A binder for this site on the prophage CPS-53 integrase of Serratia fonticola faces a mixed surface, where aromatic, aliphatic and basic side chains lie close together across strands, loops and a helix. Covering such a surface displaces water, which is favorable for nonpolar groups but costly for polar groups left without a partner.

Target sequence: MAHAIWRYKYTLGGEDKLLTLGTYPAVSLAQARERHAEAHSQVVNGIDPNQSRKIAKLAKMVRKKITFQQAASVLYQQRVQDVPGNKEQFSTLMARLERDVFPYIGARPVLEITPVELITVLLRKEQISGSTPETQIIRNFCADVIRAVIIKGDAHMELMPVSPLAKPEKQ

Starting minibinder, 65 residues: PEVYRIGGLRLVAYPETEDTGVLEVWEPGQEEPNVPLIENVNVNNELFDRYRDAILEEMREIEAQ

Here is the predicted structure of the unmutated complex.
Amino acid sequence: MAHAIWRYKYTLGGEDKLLTLGTYPAVSLAQARERHAEAHSQVVNGIDPNQSRKIAKLAKMVRKKITFQQAASVLYQQRVQDVPGNKEQFSTLMARLERDVFPYIGARPVLEITPVELITVLLRKEQISGSTPETQIIRNFCADVIRAVIIKGDAHMELMPVSPLAKPEKQ
Amino acid sequence: PEVYRIGGLRLVAYPETEDTGVLEVWEPGQEEPNVPLIENVNVNNELFDRYRDAILEEMREIEAQ
């Protein structure tokens, strides 16, 4: 099948390189010029646009592999460090997570965990009459873990420099 | 190669070889290698001519603004 491809030829570090900008006519000349201008700006600043695409793809793969236990451990350490009086409060939290949460979802990629899965795990072990302050603290922390992965993944600009963020990611 | 000029834009057409033609759209840059947008077209002669003419028309529209 015949096809046409927009390409940008550039030199960086003494090497001639080639970047594909899209397929004609799906990508118009005006759109190809916009993509060319972006890539050219990167080249002028010493940034390889081919390498930027590879790094963004790898960062996305790494972000999708972050497990609940890994993310929870990072957030736990940040909160212990950020608020000096928090050690005793958080020692009980981590012990509860290690006993009641991590065996069930600790190895799950955070981005694959649904709210129903999380609630089911939290209710499974501690079926005490109603919600308690401790149960609420654990539930809120687990929700914060999931939010931290979503927000940090979207906020790592150098790891996703030209990522086409979904339209709902506008804040 | 065939060279077409529309204002500040140039189309350079290489109606090449057996199964591949090249259409390059160039605009003046300030520095090397900030050469203009380069396009490669893998098409037969009929489709190549059609794409060349369509890109020239798009270039005219851009330069008219």

All structures and outcomes here are computed, and none is measured. Each variant is made from the reference, the best design up to that point, and compared with it. Residues belong to the binder unless assigned to the target.

## Variant 1: V25->W

V25, in the third strand, rests against target L29. The mutation V25->W is predicted to harm binding. The variant cannot be placed on the target with confidence, possibly because an indole is too large for the space valine occupies. V25 stays.

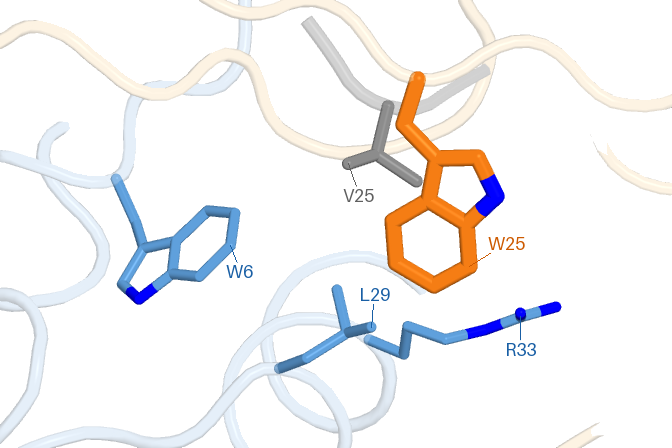
V25->W near target W6, L29 and R33, with the old side chain in gray, the new one in orange and target residues in blue. These views use one predicted model apiece and draw its polar contacts as dashes; the text counts only contacts that most of the models share.

## Variant 2: V35->L

Loop residue V35 only grazes target Y8, K9 and H36. With V35->L, the variant is expected to match the reference as a binder. Leucine reaches far enough to lie against target K9, but contact with a flexible lysine apparently adds little. The mutation is not kept.

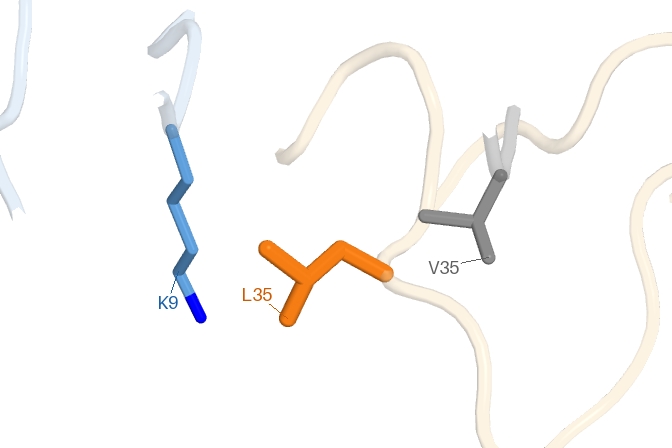
V35->L beside target K9, with the old binder superimposed on the new pose.

## Variant 3: E58->F

E58, in the helix, hydrogen-bonds to the backbone of target L29 and A30 and also leans on that leucine. E58->F gives a far looser predicted binder than the reference, with no reliable bound arrangement. A phenyl ring cannot accept those hydrogen bonds, and its bulk may also obstruct the approach. E58 is retained.

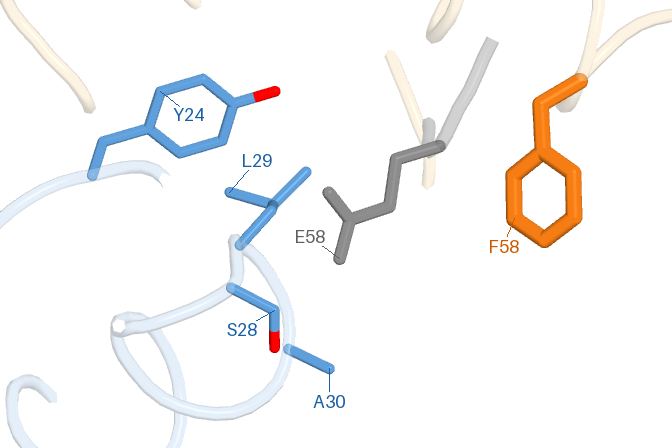
E58->F near target Y24, S28, L29 and A30, with the variant superimposed on the earlier design's pose.

## Variant 4: N44->P

N44 lies in a loop and has no persistent contact with the target. In silico, N44->P looks like an upgrade, and the variant becomes the reference.

Proline itself only brushes target A2, but the binder shifts: V35 now meets target K9, I38 settles against target A32 and H36, and L9 draws away from target R33. Proline restricts the backbone, so it may act indirectly by shaping the loop to favor this placement.

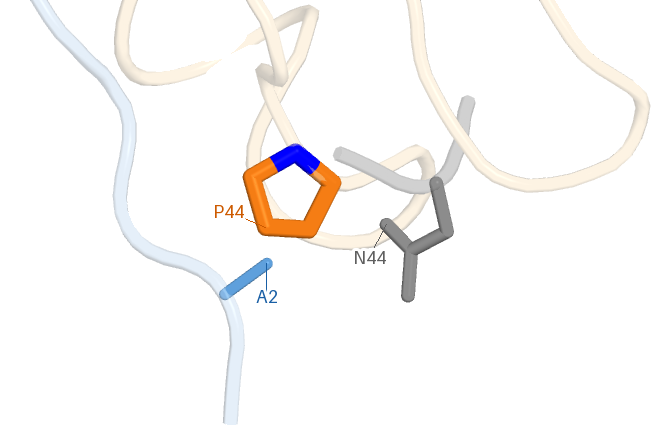
N44->P beside target A2.

## Variant 5: N40->L

N40, in the fourth strand, sits against target W6 and Y24. Following N40->L, the modelled complex shows improved binding. Leucine keeps both aromatic neighbors and adds target A4 and I5. This largely nonpolar patch probably suits a hydrocarbon better than an amide that must shed water to enter. L40 is carried forward.

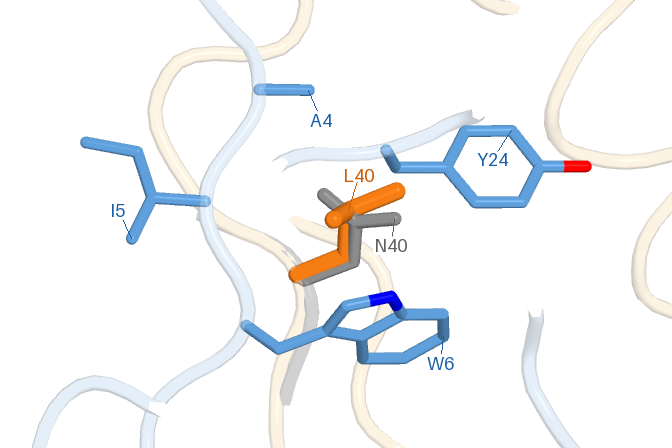
N40->L among target A4, I5, W6 and Y24.

## Variant 6: L37->N, L40->A, V43->M, E58->Q

In the reference, L37 contacts target H36, L40 covers the patch around target W6, V43 grazes target A4, and E58 engages target L29. Together, L37->N, L40->A, V43->M and E58->Q shift predicted binding sharply for the worse, and none is kept.

N37 and Q58 preserve the earlier contacts, and M43 lies against target A4 and Y24. However, A40 retains only target W6, and Y51 loses target A4. Uncovering the nonpolar patch is a plausible cause, although the combined variant cannot single out one mutation.

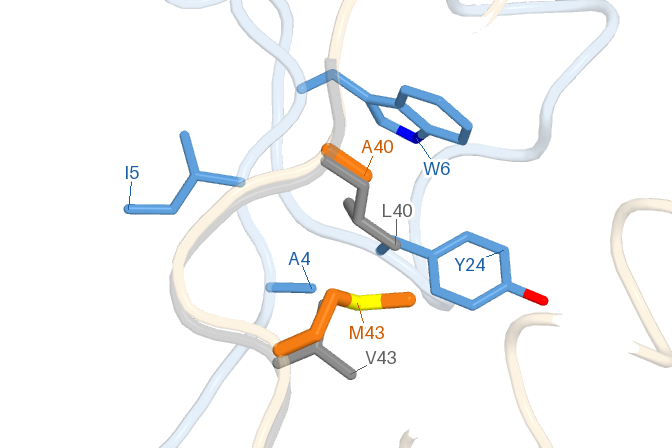
L40->A and V43->M with target A4, I5, W6 and Y24.

## Variant 7: L9->F

L9, in the second strand, now makes only marginal contact with target R33. L9->F is computed to be inconsequential for binding. The ring lies against the arginine, and V25 gains contact with target W6, but these additions seem too minor to matter alone. The reference keeps L9.

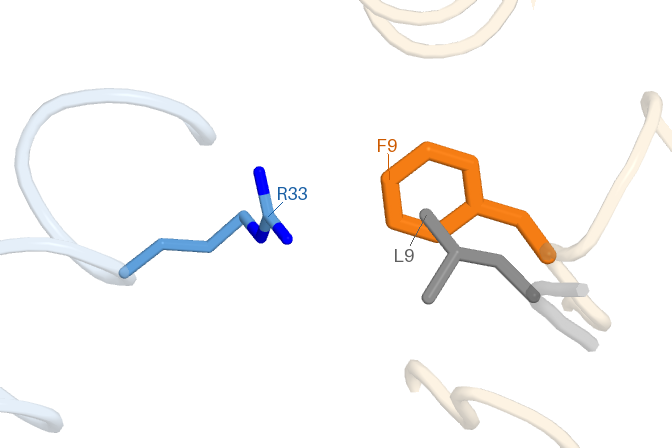
L9->F beside target R33.

## Variant 8: L9->K, L37->K, E39->R, I62->Y

L9 skims target R33, L37 contacts target H36, and I62 rests on target L29 and R33. E39 pairs with the backbone of target R7 and forms salt bridges to target R7 and K9. Against a variant carrying L9->K, L37->K, E39->R and I62->Y, the reference remains the better predicted binder and is retained.

R39 keeps the backbone hydrogen bond but loses the salt bridges, binder K9 brings a like charge near target R33, and K37 and Y62 hardly reach the target. Adding positive charge opposite a basic surface is a likely liability, though its effect cannot be separated from the lost packing.

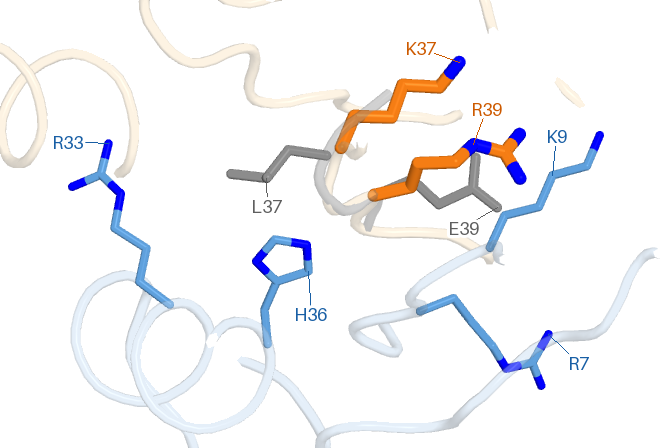
E39->R and L37->K with target R7, K9, R33 and H36.

## Variant 9: V41->Y

V41, in the fourth strand, shares a backbone hydrogen bond with target I5, and its side chain touches target I5 and R7. V41->Y yields a looser binder in the prediction and is set aside. Tyrosine preserves the hydrogen bond and the arginine contact but no longer nestles against target I5. That loss need not be the cause, since the phenolic hydroxyl may itself be poorly accommodated.

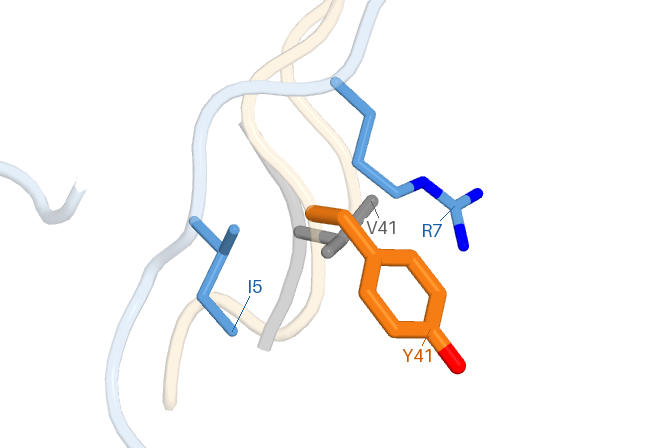
V41->Y beside target I5 and R7.

## Variant 10: L37->F

L37, also in the fourth strand, leans on target H36. Evaluated computationally, L37->F looks neutral. The ring only skims target Y8 and H36, which suggests that close packing at this position contributes little. L37 stays.

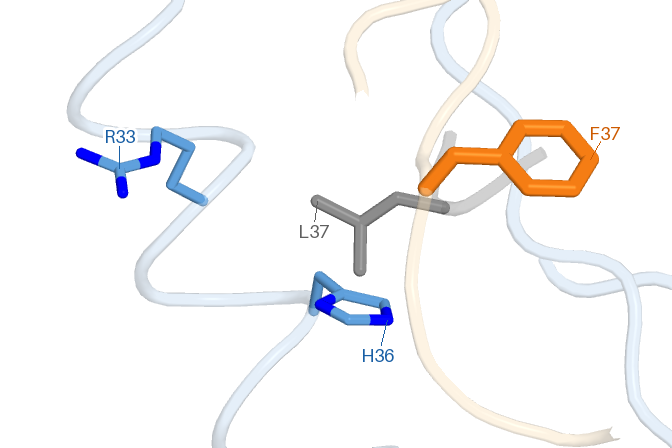
L37->F near target R33 and H36.

## Variant 11: L9->F, E16->D, E31->P, A54->M

L9 and helix residue A54 lightly touch target R33 and Y24, respectively, while E16 in the second strand and E31 in a loop have no lasting target contact. After L9->F, E16->D, E31->P and A54->M, the complex shows stronger predicted binding, and all four enter the reference.

F9 lies against target R33, P31 against target H40 and M54 against target Y24, while D16 remains outside the interface. Elsewhere, V25 gains target W6, Y51 gains target P25, and E58 adds a hydrogen bond to target Y24. Broader coverage probably accounts for the gain. L9->F was neutral alone, so the other mutations are likely involved, but their shares are unresolved.

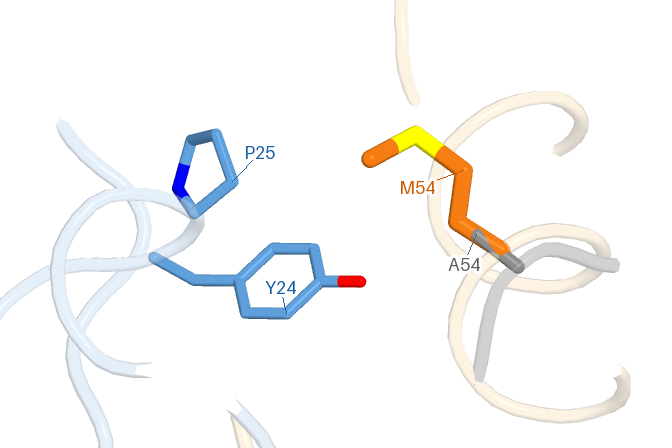
A54->M with target Y24 and P25.

## Variant 12: L40->R

L40 is surrounded by target A4, I5, W6 and Y24. Placed in the reference, L40->R has a strongly unfavorable effect on modelled binding, and no dependable complex emerges. Arginine would presumably force a long, charged side chain into a nonpolar patch with nothing to compensate for its lost water. L40 is retained.

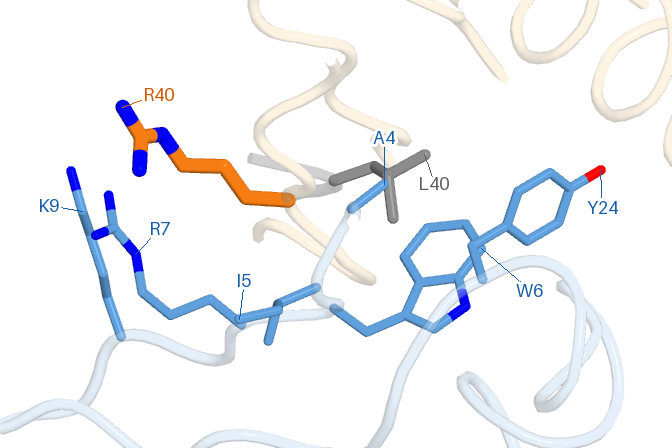
L40->R near target A4, I5, W6, R7, K9 and Y24, with the variant superimposed on the earlier design's pose.

## Variant 13: V41->F

V41 still pairs with the backbone of target I5 and contacts target I5 and R7. V41->F makes no appreciable difference to predicted binding and is not adopted. Like tyrosine, phenylalanine keeps the hydrogen bond and the arginine contact while giving up packing against target I5. This points to the hydroxyl as tyrosine's liability, although the two rings were tested in different references.

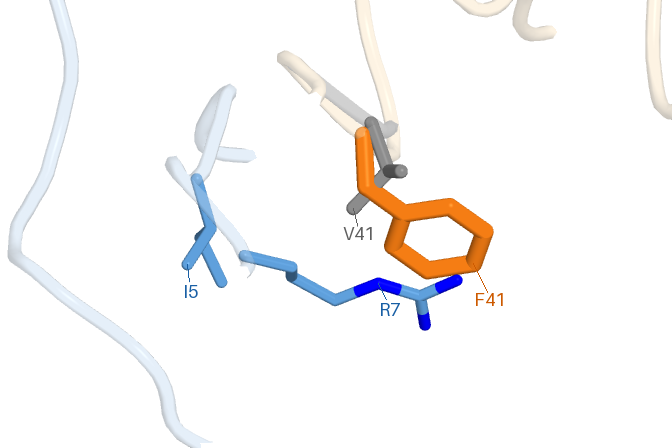
V41->F beside target I5 and R7.

## Variant 14: E58->Q

E58 now hydrogen-bonds to target Y24 and to the backbone of target L29, against which it also rests. With E58->Q, the variant is expected to bind about as well as the reference. Glutamine preserves these interactions and adds packing against target Y24, while Y51 loses target P25. Given the phenylalanine result, this position appears to need hydrogen bonding more than negative charge. E58 stays.

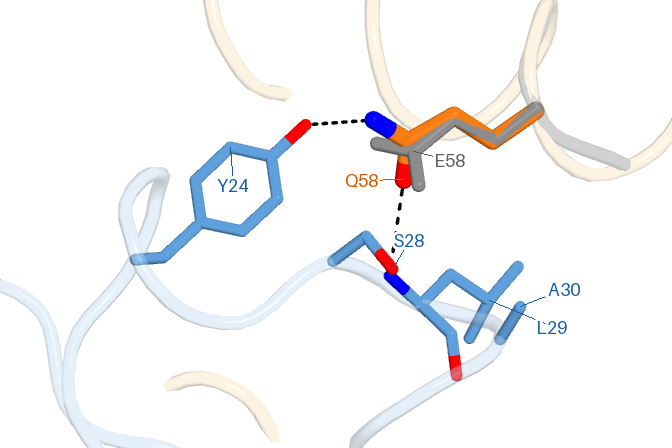
E58->Q with target Y24, S28, L29 and A30.

## Variant 15: E39->F

E39, in the fourth strand, lies along target R7 and K9 and forms salt bridges with both. E39->F produces a weaker predicted binder than the reference. Phenylalanine keeps the backbone hydrogen bond to target R7, touches both basic residues and also reaches target L18. The extra nonpolar contact apparently does not replace charge pairing, and E39 is retained.

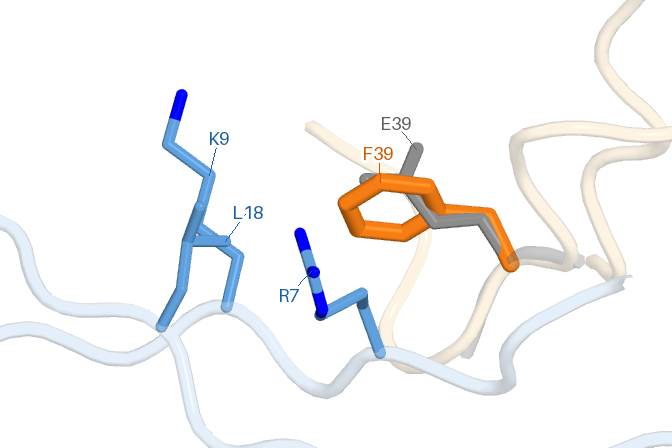
E39->F with target R7, K9 and L18.

## Variant 16: I55->M

I55, in the helix, sits against target W6 and Y24. In the model, I55->M looks like an even trade. Methionine contacts the same rings, M54 gains target P25, and V25 loses target W6. Either nonpolar side chain seems able to cover this aromatic surface, and the reference is unchanged.

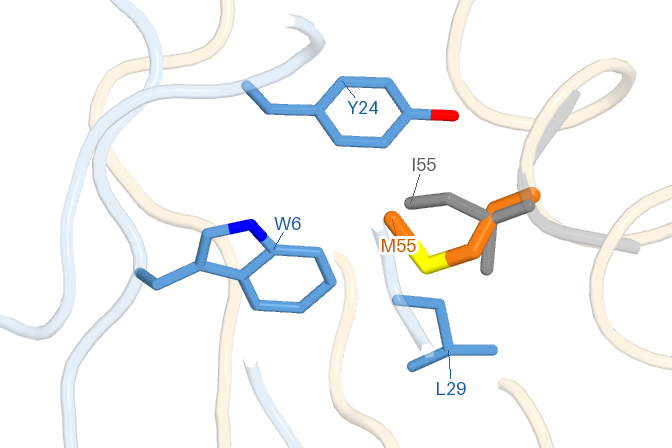
I55->M near target W6, Y24 and L29.

## The best design and what the site favors

Variant 11 is the best design overall and is predicted to bind far better than the start, with a confidently modelled interface. It carries L9->F, E16->D, E31->P, N40->L, N44->P and A54->M.

Final sequence: PEVYRIGGFRLVAYPDTEDTGVLEVWEPGQPEPNVPLIELVNVPNELFDRYRDMILEEMREIEAQ

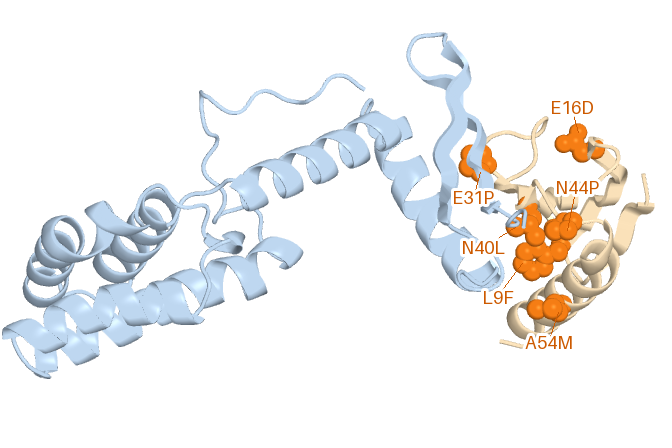
The whole final complex, with the target in pale blue, the binder in pale orange and side chains that differ from the start as orange spheres.

The predictions favor a binder that pairs a strand with the target, joining the backbones of positions 39 and 41 to target R7 and I5. Beside this pairing, they favor nonpolar coverage of target W6, Y24 and L29. Leucine at position 40 is central, supported by V25, I38, Y51, M54, I55 and I62. Polar groups have specific places: an acidic side chain at 39 opposite target R7 and K9, and glutamate or glutamine at 58 to hydrogen-bond to the backbone of target L29. Proline is favored at 44, probably for its effect on the loop.

The nonpolar exchanges tried singly at 9, 35, 37 and 55, like phenylalanine at 41, are tolerated without clear gain. The predictions disfavor tryptophan at 25, tyrosine at 41, asparagine or arginine at 40, and phenylalanine in place of the polar groups at 39 or 58. On the less direct evidence of combined mutations, they also argue against shrinking position 40 or placing positive charge opposite the target's basic residues.